# Fitting an antibody to a strand and tail of an AlpA-family regulator

A site made largely of aliphatic side chains, glycine and exposed backbone poses a problem of fit: a binder must cover nonpolar surface while accommodating the charges around it. The target here, an AlpA-family transcriptional regulator from Frankiaceae, presented such a site to an antibody Fv.

Target sequence: MGIPKLWTSKDVAGRLKVSSERVRQLSHRDDFPEPVGEVGHIRVWAENDVEEWIAKNRPDKADG

Starting Fv: VH: QVQLVESGGGVVQPGRSLRLSCAASGFTVSDYTMHWVRQAPGKGLEWVALILPFGDKAYYADSVKGRFTISRDNSKNTVYLQVNTLRAEDTALYYCARLLFLFDRFELSNFDYWGQGTLVTVSS VL: QSVLTQPPSVSAAPGQMVTISCSGSSSNIGSYEVSWYQHLPGTAPKLLIYDNNKRPSGIPDRFSGSKSGTSVTLGITGLQTGDEADYYCGTLDDNIGEIVFGGGTKLTVL

Predicted complex (target, then binder):
Amino acid sequence: MGIPKLWTSKDVAGRLKVSSERVRQLSHRDDFPEPVGEVGHIRVWAENDVEEWIAKNRPDKADG
Amino acid sequence: QVQLVESGGGVVQPGRSLRLSCAASGFTVSDYTMHWVRQAPGKGLEWVALILPFGDKAYYADSVKGRFTISRDNSKNTVYLQVNTLRAEDTALYYCARLLFLFDRFELSNFDYWGQGTLVTVSS
Amino acid sequence: QSVLTQPPSVSAAPGQMVTISCSGSSSNIGSYEVSWYQHLPGTAPKLLIYDNNKRPSGIPDRFSGSKSGTSVTLGITGLQTGDEADYYCGTLDDNIGEIVFGGGTKLTVL
């Protein structure tokens, strides 16, 4: 499998329509997906892991 | 001084395996995304694989998926490419490259340092 | 066949200028920042331009980059014989899920 779309905290914040600080808080929850990597000080998540989490935990924001 | 030195290439028959090494100096390899890029004779550059610094997640070009494995040994400050089930089309000069660090944004394709390459020739 | 299209060769005299084009699509150049590499035969490739138009430390300002839509251009002014090399554009393609390069452009300084 090739490189998936990778999201930063800013991308997650845009998807959830919350602040980047709120995403930082969410990222410390045990149920929030693990980042697939960190480049410098920027953590990155796979898009599909975040969408799966949204579908389970924020159904009000899920579109599929 | 940042330096990348590849080794482990050679002449091998189809179906055989090699392990390529990329010894890094002047930086800590575990802090960076590291890539392999190859160049077949008379051809251009082709991206092969990357390994991310956190969690060692790796991604591969479709042409090598299932046959090649990128890995890292932090105690030796070295990146590896295990190249299995080699085919004639895998003949190439294999470069190790470091992803440029950008403080303010994420990017995967800016390779600020490259090694000199190690040659793999797959020949009957 | 490269996903990104570059002319196979360009040439100009010392002191002149040249441009090298790189054309892609919305899944690559249209969506992601582009880098340029100089590859002198027998040496490691060298980053010339990143993020479409930025120069790493040590790259002189006679090298420049620009982006318009799904295409980028490398400009080289004040050509020197030492600029004879192959030049590659590179970026992410999110349809393929790979980093892709142009086919390369051989610059000859005559």

Heavy- and light-chain residues carry the prefixes H: and L:, target residues carry none, and numbering is sequential along each chain. Initially, both antibody chains gathered around Ile3 in the target's N-terminal tail, while heavy-chain loops covered the strand and turn from Val36 to His41. Nothing was measured experimentally; all structures and binding effects were computational predictions. Each variant was compared with its parent, the best design up to that point.

## 1. Glutamine in place of H:Phe101

Predicted binding after this swap was stronger. The phenylalanine, in CDR-H3, had rested against Val39 and Gly40, whereas glutamine made no lasting contact, so the contacts did not explain the gain. The swap was carried forward.

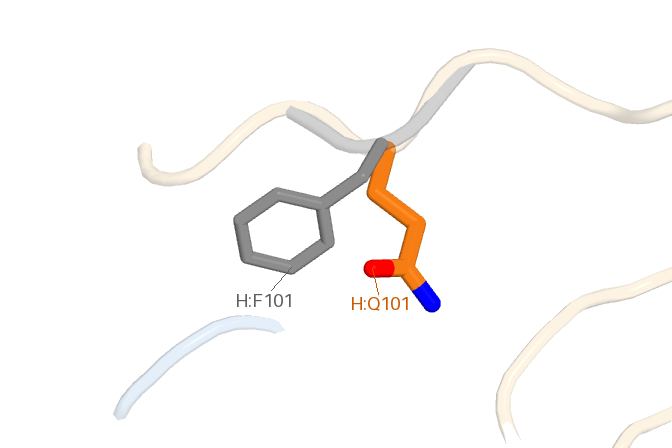
Glutamine (orange) in place of H:Phe101 (gray), with the old binder laid onto the new pose and no target residue (blue in close-ups) near enough to draw. Dashes in these pictures mark polar contacts in a single prediction; the text goes by what most predictions agree on, which may be fewer bonds.

## 2. Tyrosine in place of L:Asp94

With tyrosine in this CDR-L3 position, the modelled hold on the target was essentially unchanged. Both residues lay against Lys5, suggesting that the negative charge was dispensable here. H:Lys57 lost contact with Val36, and the parent was retained.

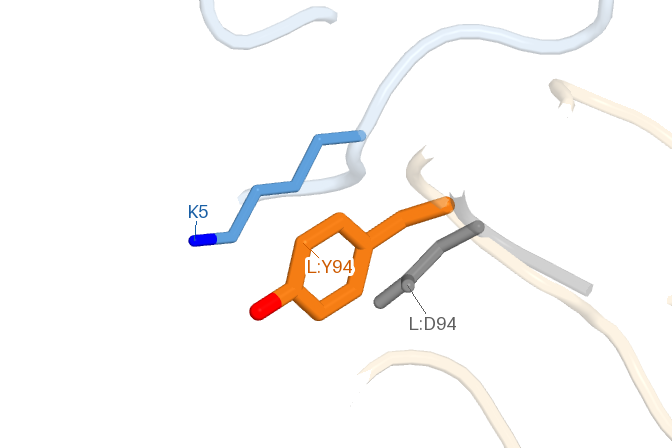
Tyrosine in place of L:Asp94, beside Lys5.

## 3. Serine in place of L:Gly97

The serine variant was predicted to roughly match the parent and was set aside. The hydrogen bond from this CDR-L3 position to Ile3 survived, as a bond between backbones can. New packing of serine against Gly2 and Ile3, and of H:Leu108 against Leu6, brought no evident benefit.

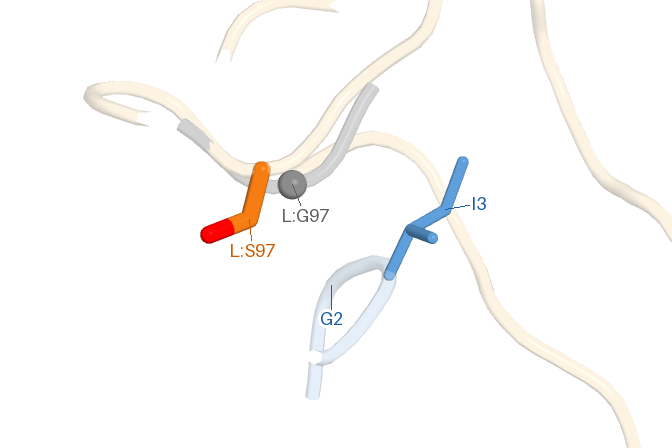
Serine in place of L:Gly97, with Gly2 and Ile3.

## 4. Asparagine in place of L:Glu98

The computed grip of the asparagine variant loosened. Either residue only grazed Ile3 from CDR-L3. H:Lys57 lost Val36, but that loss had been harmless in variant 2, so removal of the negative charge may have mattered more.

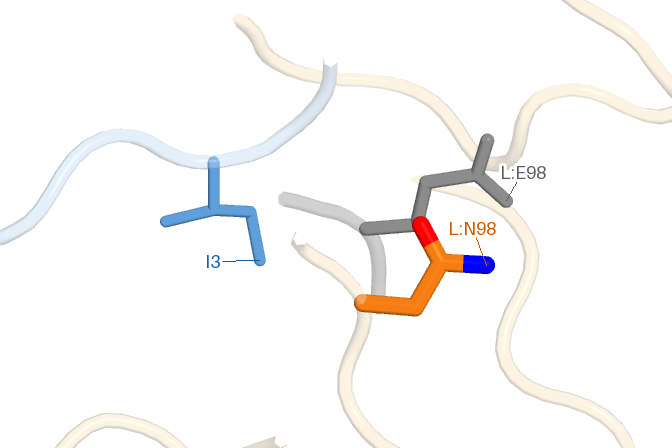
Asparagine in place of L:Glu98, near Ile3.

## 5. Leucine in place of H:Tyr59

The leucine variant was predicted to bind far worse. The CDR-H2 tyrosine had spanned Gly2, Ile3 and Pro4; without it, the complex could not be modelled reliably. A shorter, branched side chain probably could not replace the broad ring or its hydroxyl.

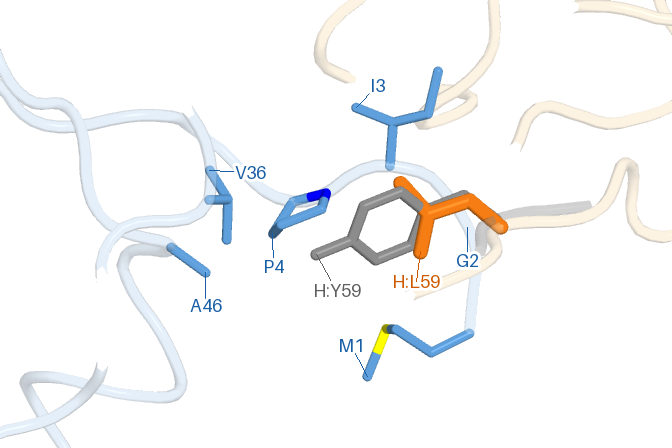
Leucine in place of H:Tyr59, laid onto the parent's pose, with Met1 to Pro4, Val36 and Ala46.

## 6. Phenylalanine in place of H:Leu52

Modelled binding after this CDR-H2 swap was stronger. Leucine had touched Val36, while phenylalanine also reached Leu6, plausibly filling the space between these nonpolar residues. H:Phe54 gained packing and a backbone hydrogen bond with Val36, and H:Lys65 a hydrogen bond to the Met1 backbone. This variant became the parent.

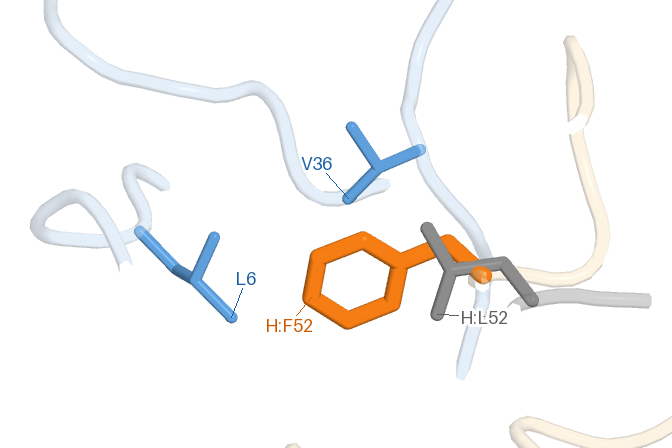
Phenylalanine in place of H:Leu52, with Leu6 and Val36.

## 7. Phenylalanine in place of H:Leu50

With this CDR-H2 swap, the predicted hold loosened. The ring met Ile3 as leucine had, and L:Leu92 joined it there, but H:Lys65 no longer lay against Met1. Extra bulk may have displaced an already well-enclosed tail.

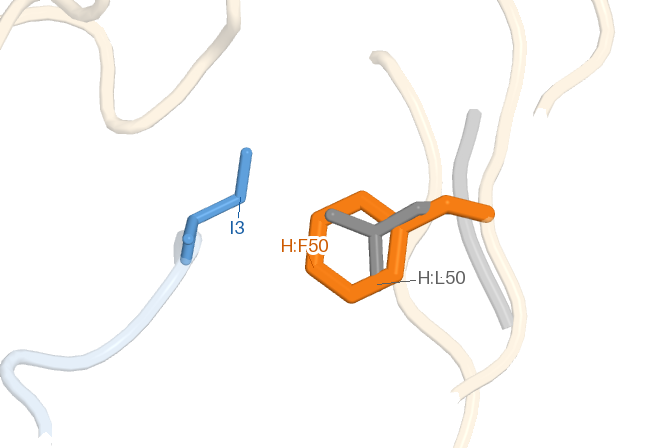
Phenylalanine in place of H:Leu50, beside Ile3.

## 8. Leucine in place of L:Ile99

The leucine variant was computed to stand about level with the parent, which was kept. Isoleucine had pressed against Ile3 from CDR-L3, whereas its isomer only brushed it, suggesting that this particular contact contributed little.

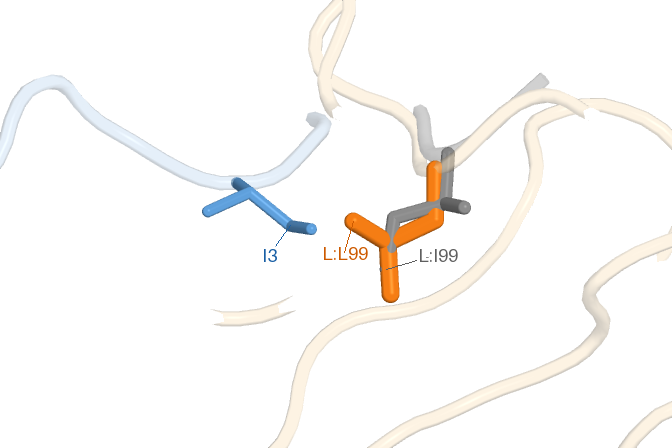
Leucine in place of L:Ile99, near Ile3.

## 9. Methionine in place of H:Phe103

The modelled grip of the methionine variant neither tightened nor loosened. Ring and flexible thioether alike merely skimmed Val39 and Gly40 from CDR-H3, so there was apparently little packing to lose. The swap was not adopted.

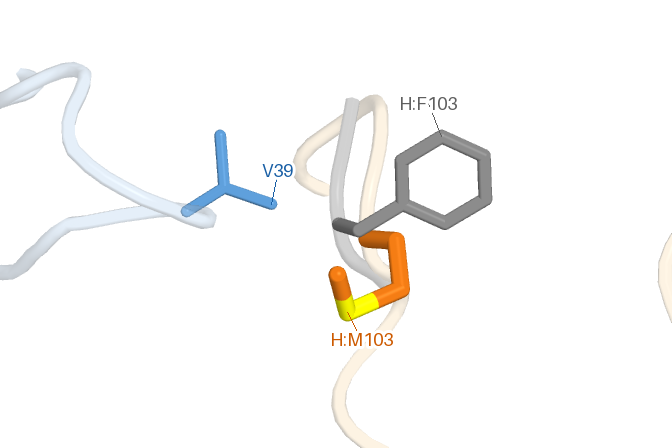
Methionine in place of H:Phe103, near Val39.

## 10. Tyrosine in place of L:Glu98

The tyrosine variant was expected to bind worse. Its ring settled against Ile3, which glutamate had scarcely reached, while H:Lys65 lost its packing against Met1. Since asparagine had also fared poorly, the missing charge was a plausible shared cause, although no salt bridge to the target was seen here.

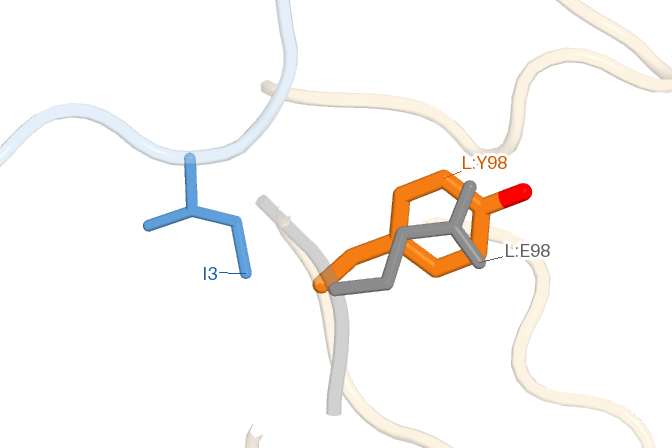
Tyrosine in place of L:Glu98, beside Ile3.

## 11. Glutamine in place of H:Phe103

Predicted binding after this swap was about the same, and the parent stood. Glutamine, like phenylalanine, stayed at the fringe of Val39 and Gly40. Tolerance of aromatic, thioether and amide side chains suggested a peripheral position.

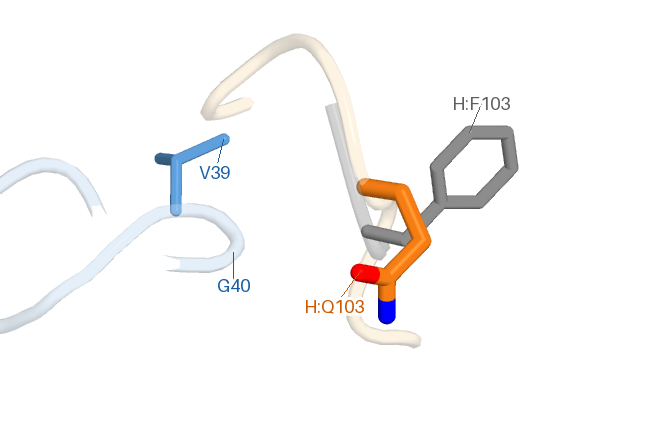
Glutamine in place of H:Phe103, with Val39 and Gly40.

## 12. Lysine in place of H:Tyr59

With lysine here, the computed hold loosened greatly. Lysine still lay against Ile3 and Pro4, and L:Leu92 reached Ile3, but H:Lys57 lost Val36, and H:Lys65 lost both its packing and its hydrogen bond with Met1. Together with the leucine result, this suggested that tyrosine seated the tail in a way that flexible or branched chains could not.

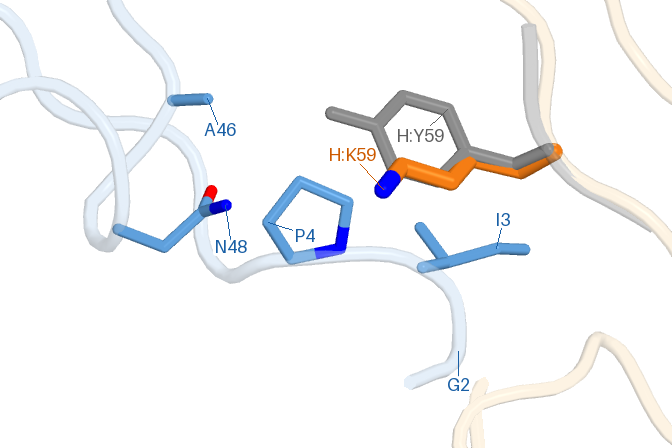
Lysine in place of H:Tyr59, with Gly2, Ile3, Pro4, Ala46 and Asn48.

## 13. Leucine in place of H:Lys57

This CDR-H2 variant was predicted to underperform the parent. Leucine preserved the contact with Val36 but could not form lysine's salt bridge to Asp49. H:Phe52 also lost Val36, and H:Phe54 lost Pro35 and its backbone bond to Val36. The charge pair may therefore have helped to position the whole loop.

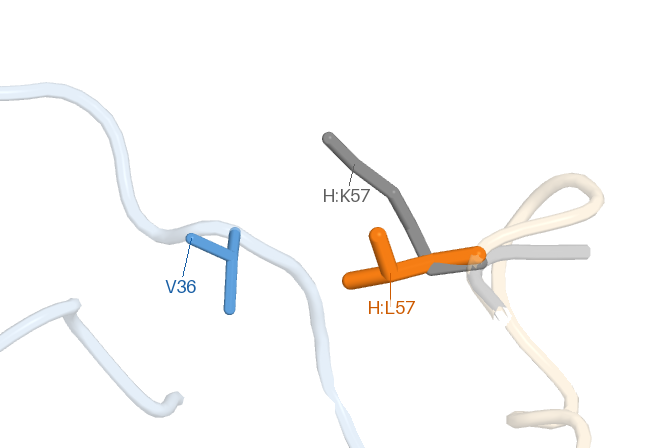
Leucine in place of H:Lys57, beside Val36, with the old binder laid onto the new pose.

## 14. Tyrosine in place of H:Phe54

The predicted grip of this CDR-H2 variant was much the same. Tyrosine kept the packing from Pro35 to Glu38 and the backbone bond to Val36, adding contact with Glu34 and a hydrogen bond to Glu38. The cost of stripping water from polar groups may have offset these additions. Phenylalanine was retained.

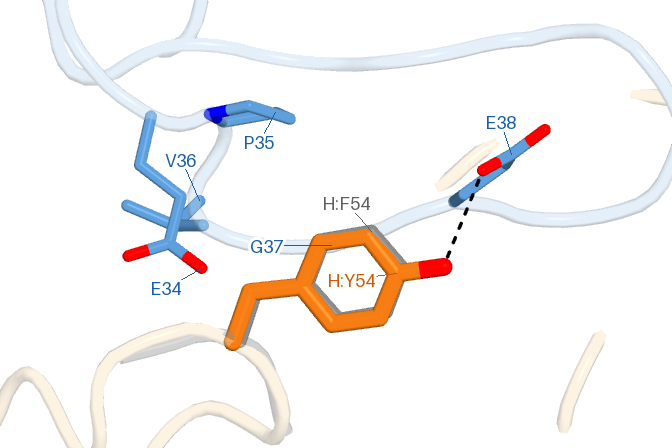
Tyrosine in place of H:Phe54, alongside Glu34 to Glu38.

## 15. Threonine in place of H:Pro53

The threonine variant was modelled to bind better and was carried forward. Proline had only grazed Val36 and Gly37, and threonine only grazed Glu38, but other contacts shifted. H:Phe52 moved from Leu6 and Val36 to Gly37 and Val39, H:Leu99 reached Val39, and H:Phe54 lost its backbone bond to Val36. Releasing proline's backbone constraint probably let CDR-H2 resettle along the strand.

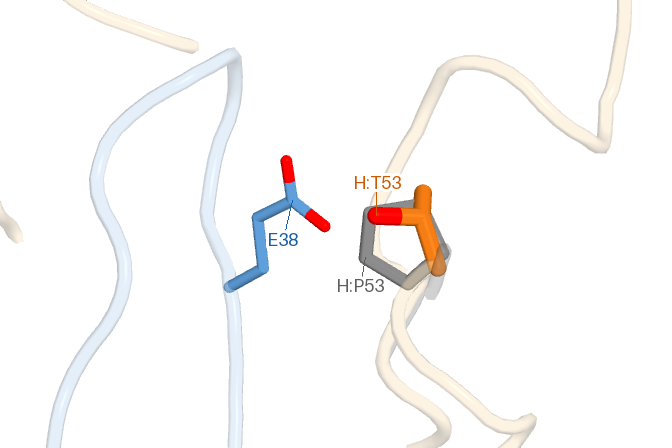
Threonine in place of H:Pro53, near Glu38, with the old binder laid onto the new pose.

## 16. Glycine in place of L:Ser31

With glycine in this CDR-L1 position, the expected hold was effectively unchanged. Neither residue made a persistent contact with the target, and the parent was kept.

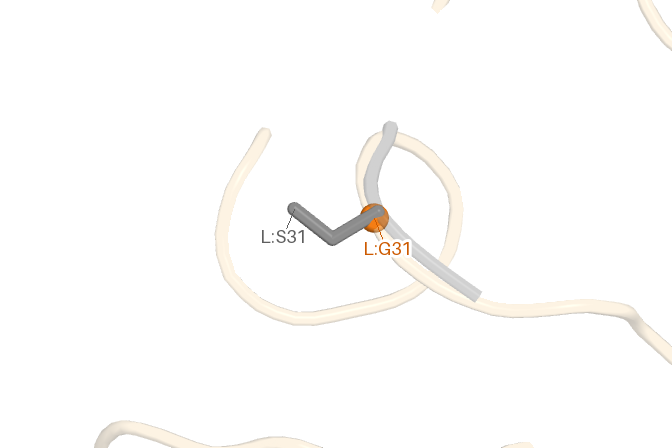
Glycine in place of L:Ser31, with no target residue near enough to draw.

## The resulting design and the preferences of the site

The best design combined glutamine in place of H:Phe101, phenylalanine in place of H:Leu52 and threonine in place of H:Pro53. It was predicted to bind far better than the starting Fv, with moderate confidence in the modelled interface.

Final Fv: VH: QVQLVESGGGVVQPGRSLRLSCAASGFTVSDYTMHWVRQAPGKGLEWVALIFTFGDKAYYADSVKGRFTISRDNSKNTVYLQVNTLRAEDTALYYCARLLQLFDRFELSNFDYWGQGTLVTVSS VL: QSVLTQPPSVSAAPGQMVTISCSGSSSNIGSYEVSWYQHLPGTAPKLLIYDNNKRPSGIPDRFSGSKSGTSVTLGITGLQTGDEADYYCGTLDDNIGEIVFGGGTKLTVL

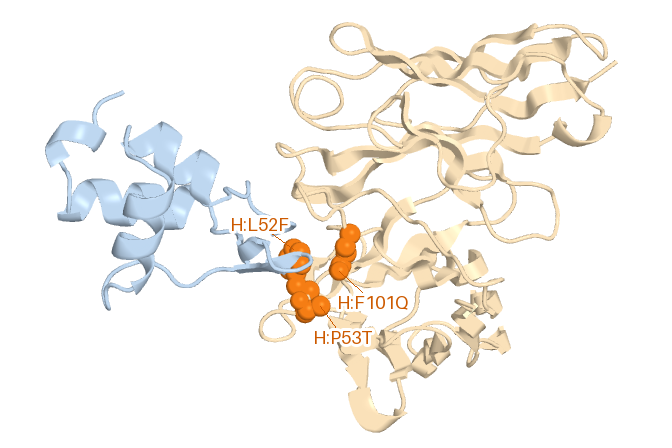
The final complex, with the target pale blue, the binder pale orange and side chains differing from the start as orange spheres.

The predictions favored a binder that held both tail and strand. At the tail, H:Trp47, H:Leu50 and H:Leu108 enclosed Ile3 with nonpolar side chains, and L:Gly97 bonded to its backbone. H:Tyr59, the most sensitive position tested, covered Gly2 to Pro4 and, in the final model, hydrogen-bonded to the Val36 backbone.

Along the strand, they favored aromatic rings at H:52 and H:54, threonine over proline between them, and lysine at H:57. H:Phe106, never varied, covered Leu6, Thr8, Val39, Ile42 and Val44. Glutamine was preferred to phenylalanine at H:101, where it ultimately rested against Val39.

The predictions argued against replacing H:Tyr59, enlarging H:Leu50 to a ring, or removing the charges of H:Lys57 and L:Glu98. Swaps at H:103, L:31, L:94, L:97 and L:99 made little difference, and added contacts alone were no assurance of stronger predicted binding.